# Shaping a nanobody against a chalcone isomerase domain

Our target is a chalcone isomerase domain-containing protein from a Candidatus Competibacteraceae bacterium, and our binder is a nanobody. Every structure and binding effect here is computed, not measured.

Target sequence: MLDNVQLARNGEGVRKRFGMDIYEMAFYLSRATADAKQAIALPGPKQLRFVAQRRLGGGMLGTALLNGMRKNLPAGQEAFYLPYIGEIVKIFKTEPDIREGQTFRIDLLPNRGTHFYIDDKLKGKPIQASGFNEAVLGIWLGRRPVDVDLKRNLLAGAA

Starting design: QVQLVESGGGLVQTGGSLRLSCAASGRTFSIKTMGWFRQAPGKEREFVSSIYWRIGSTFYANSVKGRFTISRDNAKNTVYLQMNSLKAEDTAVYYCAAGEKYPLSIYREERFDYWGQGTQVTVSS

In silico complex, binder last:
């Protein structure tokens, strides 16, 4: 399925804000995992898939990703990751807004970095920084996730 | 809050065609996707086709690709399933379904919030 590894859907849920549905997402990895730390640490490729429930502005989406990552980085590591987070922001600022019903995904590949796709087309260069895949996962699975209910649903397992 | 009424089912010979309609009423502004499932006697209900309401993206089960076409009329809140080259295996009760979200897993029944009562399609030789 991805990097010649079969992935399974670990969970799925909807990101909500102010009563509005923002996107539905699903989390994929090679083995069903109910614990966030174990999921992040699991070897092998991982994937996040999204479908927009409404138009998502590129600037707003980029800022949300930046803030989500910064909230979950260990103390003292923000400066190291900031340039790489900036590359994510640039990708979303230079792309058209994500339209209602449009899909996007993040492929988290060991040793090949973080890949961003909109409509299955790779955007920007893959980001290859040590620990960056884990930092991205932290947005949804970290200690301060963007949506606590969503985190729970992404970890509901392959039951 | 949303009512779905199917029509257009009936008896048709192998190789023939039928067009199913599903009219939505009630709080239709909340609908993001509409589609068709079918259930043959003794089998589980299975996905046939669906369409994203506003943007028009369409999806088909492999068994019906090339033979069935889903379309919509936004002004009438109606979805259509044009079924061509019908086979005996297409005999089933066809259900219209609607959902309030764009699902990542389009084939799963639990992603649809509203269901019609079904319309029978029978394909005979």
């Amino acid at each position: 399925m991805l990097d010649n590894v079969q992935l399974a859907r670990n969970g799925e849920g909807v990101r909500k804000r102010f009563g509005m549905d923002i996107y539905e997402m699903a989390f994929y990895l090679s083995r069903a995992t109910a614990d966030a730390k174990q999921a992040i640490a699991l070897p092998g490729p991982k994937q996040l898939r999204f479908v927009a429930q409404r138009r998502l502005g590129g600037g707003m989406l980029g800022t949300a990703l930046l803030n989500g990552m910064r909230k979950n980085l260990p103390a003292g590591q923000e400066a190291f990751y900031l340039p790489y987070i900036g590359e994510i922001v640039k990708i979303f600022k230079t792309e058209p807004d994500i339209r209602e019903g449009q899909t996007f995904r993040i492929d988290l590949l060991p040793n090949r970095g973080t890949h961003f796709y909109i409509d299955d087309k790779l955007k920007g260069k893959p980001i290859q920084a040590s620990g960056f895949n884990e930092a991205v996962l932290g947005i949804w699975l970290g200690r301060r996730p963007v949506d606590v209910d969503l985190k729970r649903n992404l970890l509901a397992g392959a039951a | 809050q949303v009512q779905l009424v199917e029509s257009g089912g009936g008896l048709v010979q192998t190789g023939g065609s039928l067009r199913l309609s599903c009219a939505a009423s009630g709080r239709t502004f909340s609908i993001k996707t509409m589609g068709w499932f079918r259930q043959a006697p003794g089998k589980e209900r299975e996905f046939v086709s669906s369409i994203y309401w506003r943007i028009g993206s369409t999806f088909y089960a492999n068994s019906v690709k090339g033979r069935f076409t889903i379309s919509r009329d936004n002004a009438k809140n109606t979805v259509y399933l044009q079924m061509n080259s019908l086979k005996a295996e297409d005999t089933a009760v066809y259900y219209c379904a609607a959902g309030e979200k764009y699902p990542l897993s389009i084939y799963r029944e639990e992603r649809f919030d509203y269901w019609g009562q079904g319309t029978q399609v029978t394909v005979s030789s």

Numbering runs sequentially along each chain, without an antibody scheme. The binder's CDR3 lies across the target's strands, with L104 against E24, M25, A26, R49, F50 and V51. Nearby, the binder's K101, R108 and R111 pair with acidic target residues, while CDR1 and CDR2 meet the target loop around E100. Each design is made from, and compared with, the best so far, which we call the reference.

## 1. Y102E and R111Y

In CDR3, Y102 rests on the target's Q53, E100 and G101, hydrogen-bonding to E100 and, through the backbone, to Q53. R111 forms salt bridges with the target's E12 and E24. What happens with Y102E and R111Y?

Together they are predicted to diminish binding sharply, and no reliable pose emerges. An acid facing E100 and the loss of a positive charge are both plausible causes.

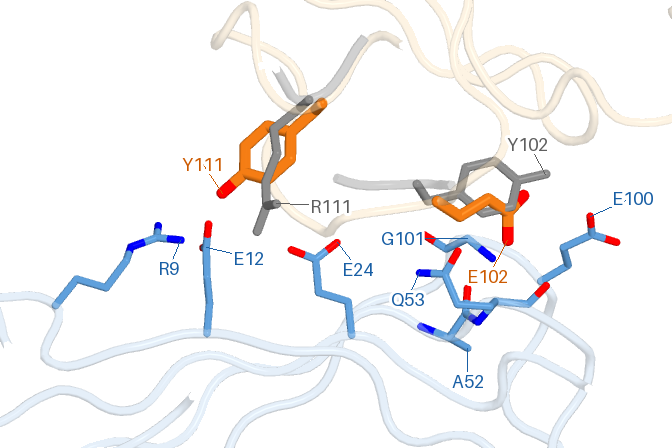
Y102E and R111Y overlaid on the earlier pose near target E12, E24 and E100, with old side chains gray, new ones orange and target residues blue. Here and below, any dashes link polar atoms that lie close in one sampled model; a bond that most other predictions lack is treated as absent in the text.

## 2. I55V, S57T and L104P

In CDR2, I55 touches the target's E100 and G101, while S57 has no lasting partner. L104 covers the strands. How do I55V, S57T and L104P fare?

Predicted binding hardly moves. V55 keeps only G101, T57 remains free, and P104 lets go of R49 and F50. New contacts, from Y52 to target V51 and S105 to target E12, may compensate.

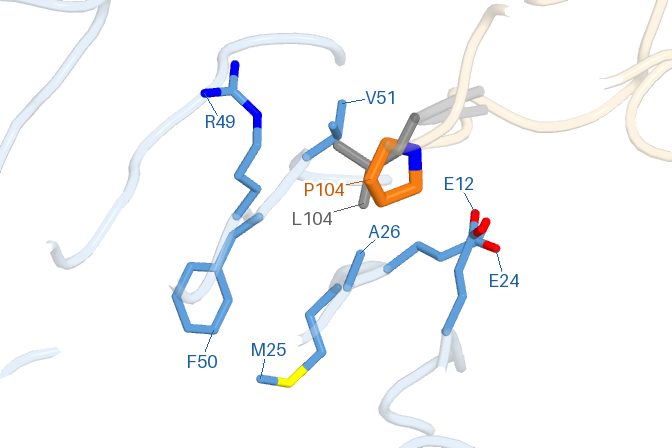
L104P among target E24, M25, A26, R49, F50 and V51.

## 3. K101R

CDR3's K101 lies on the target's V14 and pairs with D21, close to the like-charged K16. What does K101R do?

It is predicted to boost binding and becomes the reference. Arginine keeps those contacts and also reaches target Q53, although K32 loses its salt bridge to target E100. Its broader charged head may fit better beside D21.

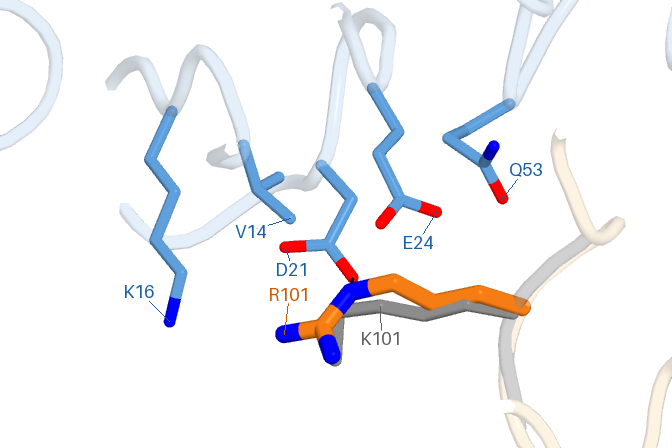
K101R with target V14, K16, D21 and Q53.

## 4. K32P and Y102N

K32, in CDR1, now hydrogen-bonds to the backbone of target Q53, which Y102 also holds. What follows from K32P and Y102N?

The pair is predicted to diminish binding greatly, leaving the placement uncertain. Proline cannot donate lysine's hydrogen bond, and asparagine lacks the ring's surface; either could matter.

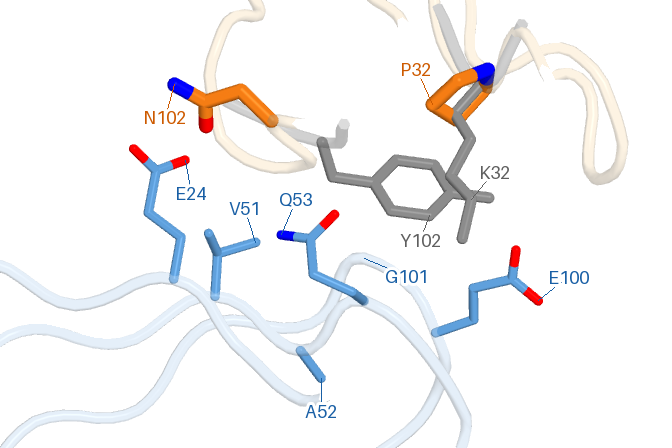
Y102N and K32P overlaid on the earlier pose near target Q53, E100 and G101.

## 5. I55V

In this reference, I55 leans on the target's E100. How does I55V do alone?

Expected binding stays about level. The shorter valine only grazes E100, suggesting that this contact contributes little.

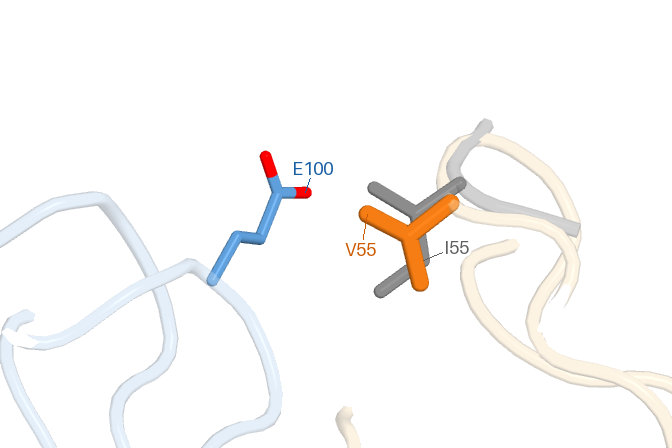
I55V beside target E100.

## 6. Y52F

CDR2's Y52 just brushes the target's G101. What comes of removing its hydroxyl with Y52F?

No real change in binding is predicted. F52 settles against G101, as does I55, but the added packing brings no clear benefit. The hydroxyl seems dispensable.

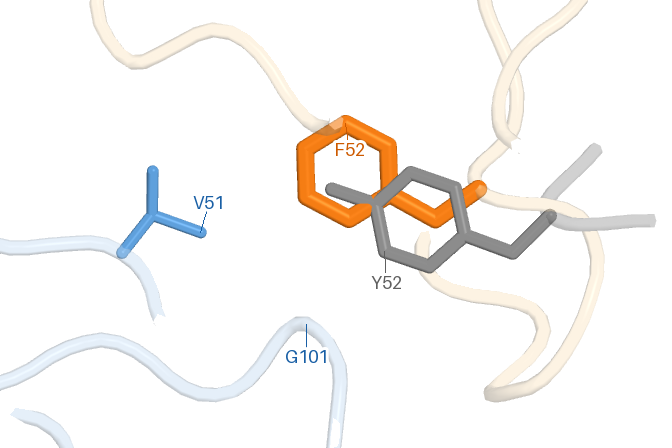
Y52F near target V51 and G101.

## 7. I55V and Y102F

Both I55 and Y102 touch the target's E100, the tyrosine with a hydrogen bond. What about I55V with Y102F?

This design is predicted to diminish binding. V55 still touches E100, and F102 keeps the packing and backbone bond but loses the hydrogen bond to E100. Since I55V alone is neutral, the missing hydroxyl is the likely cause.

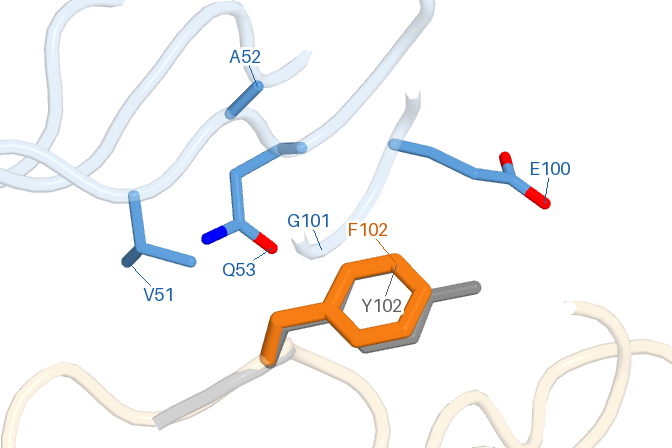
Y102F beside target Q53, E100 and G101.

## 8. R101S and Y102H

R101 pairs with the target's D21, and its neighbor Y102 bonds to E100. Where do R101S and Y102H lead?

They are predicted to diminish binding severely, with no dependable pose. Serine cannot make the salt bridge, and histidine may be too short to stand in for tyrosine, but we cannot separate their effects.

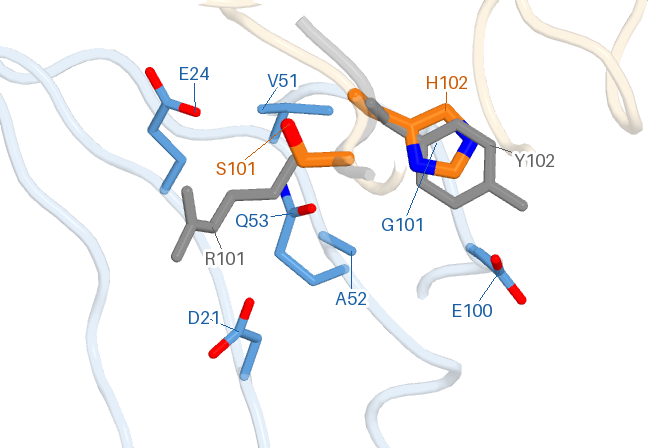
Y102H and R101S overlaid on the earlier pose near target D21, Q53 and E100.

## 9. R101Y, Y102E and P103S

Next to R101 and Y102, with their bonds to target D21 and E100, P103 skims target V51. What do R101Y, Y102E and P103S do?

A steep fall in binding is predicted, and the model finds no convincing placement. Possible reasons include the lost salt bridge, repulsion from E100 and a floppier loop.

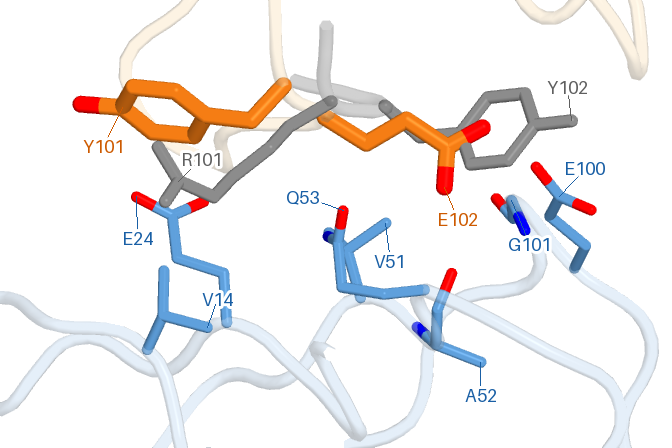
Y102E and R101Y overlaid on the earlier pose near target V14, Q53 and E100.

## 10. R101K and I106P

R101 touches the target's V14, D21 and Q53, while CDR3's I106 has no regular contact. What if we combine R101K and I106P?

Computed binding is much the same. K101 keeps V14 and D21 but drops Q53, and P106 stays off the target. Lysine is the less favored residue in design 3, so something may be offsetting it here.

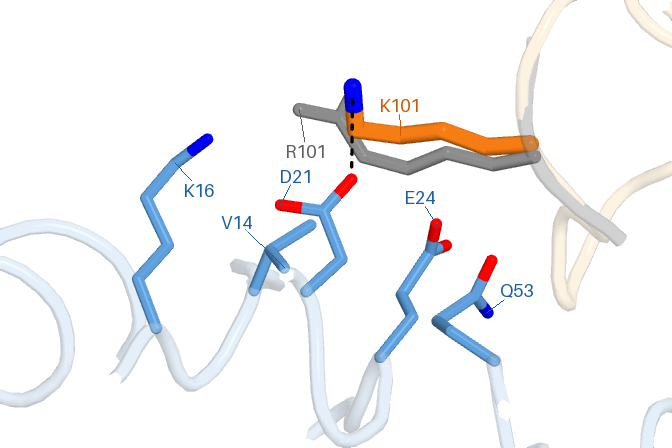
R101K with target V14, K16, D21 and Q53.

## 11. I106P

I106 still has no steady partner on the target. What does I106P do with R101 in place?

The change is predicted to boost binding, giving a new reference. P106 makes no lasting contact either, but K32 regains its salt bridge to target E100, and Y52 and I55 pack on target G101 and R99, respectively. R101 leaves Q53, so that contact appears optional. Proline restricts the backbone and may steady CDR3 in a useful shape.

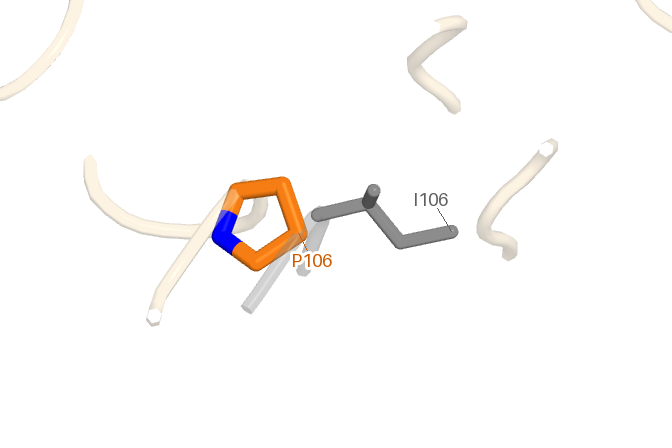
I106P, with no target residue close enough to draw.

## 12. R101H, P103A and R108D

R101 pairs with the target's D21, P103 lightly meets E24 and V51, and CDR3's R108 sits near the like-charged R9. How do R101H, P103A and R108D fare?

The trio is predicted to diminish binding markedly. H101 makes a hydrogen bond to D21 in place of the salt bridge, A103 stays marginal, and D108 pairs with R9. That new pair perhaps cannot repay the loss of two positive charges near the target's acids.

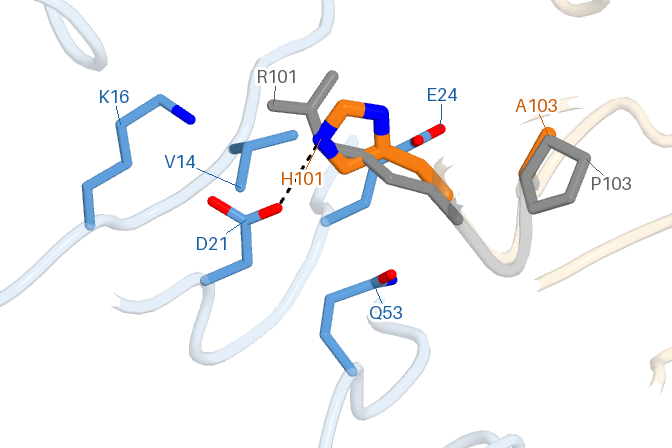
R101H and P103A near target V14, D21 and E24.

## 13. K32R, L104I and E109A

K32 bonds to the target's E100 and Q53, L104 covers the strands with a backbone bond to E24, and CDR3's E109 has no steady partner. What results from K32R, L104I and E109A?

Together they are predicted to boost binding, and all three carry forward. R32 keeps only the E100 bridge, I104 trades M25 for E12, and A109 stays free. Y102 also gains target V51, and S105 bonds to target E12. Snugger packing or one less negative charge could help, but no single change can be credited.

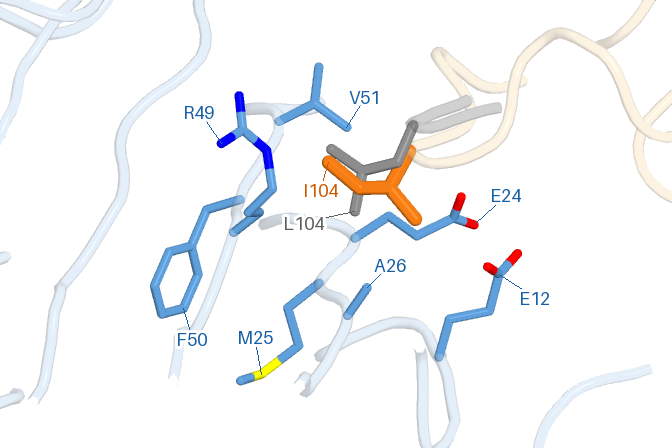
L104I among target E12, E24, A26, R49, F50 and V51.

## 14. I55V

I55 now spans the target's R99, G101 and Q102. What does I55V do in this setting?

Predicted binding is essentially unchanged. V55 retains only G101, and R54 stops packing on target E100, so these contacts seem to carry little weight.

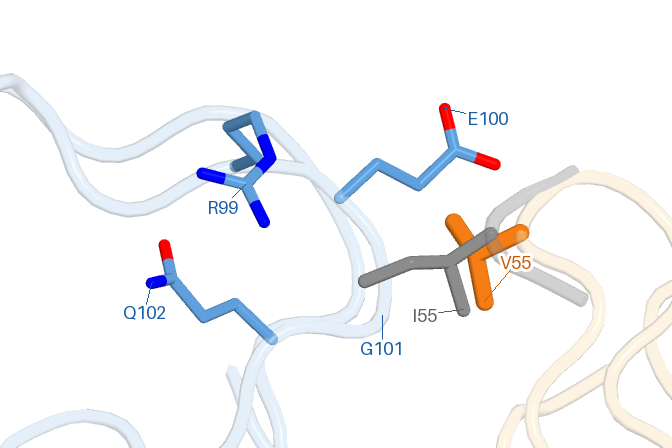
I55V beside target R99, E100, G101 and Q102.

## 15. I55L and R111K

I55 lies along that same target loop, and R111 both packs and pairs with target E12. What about I55L with R111K?

This combination is predicted to boost binding and becomes the reference. L55 keeps isoleucine's partners, while K111 bridges to both E12 and E24. The flexible lysine may sit better between the two acids, though leucine could contribute too.

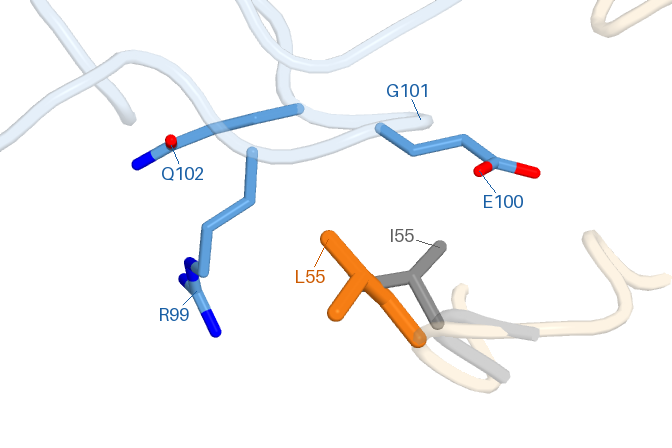
I55L beside target R99, E100, G101 and Q102.

## 16. R108P

R108 now forms a salt bridge with the target's E12. What does R108P do?

It is predicted to diminish binding drastically. P108 has no sustained contact with the target. The lost bridge probably matters, and proline may also distort the loop here.

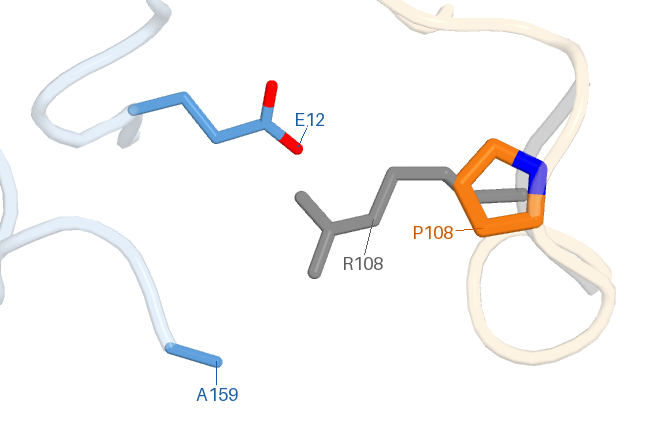
R108P near target E12 and A159.

## What this target wants

Design 15 is the best overall, with a confidently modelled interface and far better predicted binding than the start. It carries K32R, I55L, K101R, L104I, I106P, E109A and R111K.

Final design: QVQLVESGGGLVQTGGSLRLSCAASGRTFSIRTMGWFRQAPGKEREFVSSIYWRLGSTFYANSVKGRFTISRDNAKNTVYLQMNSLKAEDTAVYYCAAGERYPISPYRAEKFDYWGQGTQVTVSS

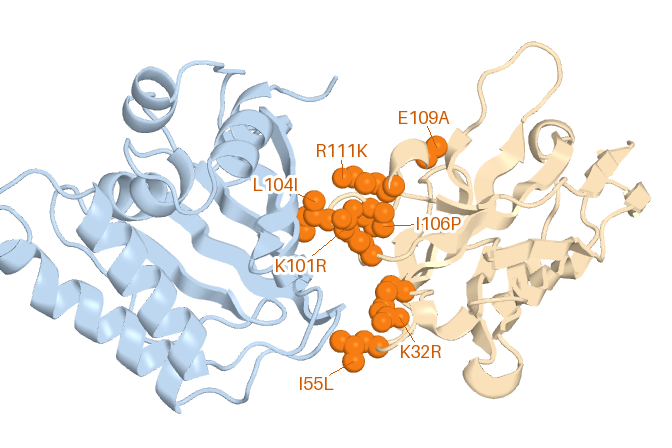
The whole final complex, with the target pale blue, the binder pale orange and side chains that differ from the start as orange spheres.

The predictions favor an interface carried by CDR3. They favor tyrosine at binder position 102, with its ring against target Q53 and G101 and its hydroxyl toward E100, and a nonpolar side chain at 104 covering the strands. Around these belong positive charges: arginine at 101 for target D21, arginine at 108 for E12, lysine at 111 for E12 and E24, and a basic residue at 32 for E100. Proline is favored at 106, away from the target, while 52 and 55 tolerate conservative swaps.

The predictions argue against replacing Y102, even with phenylalanine, and against proline at 108. Every design that removes the positive charge at 32, 101, 108 or 111 also fares far worse, though most carry other changes that could share the blame.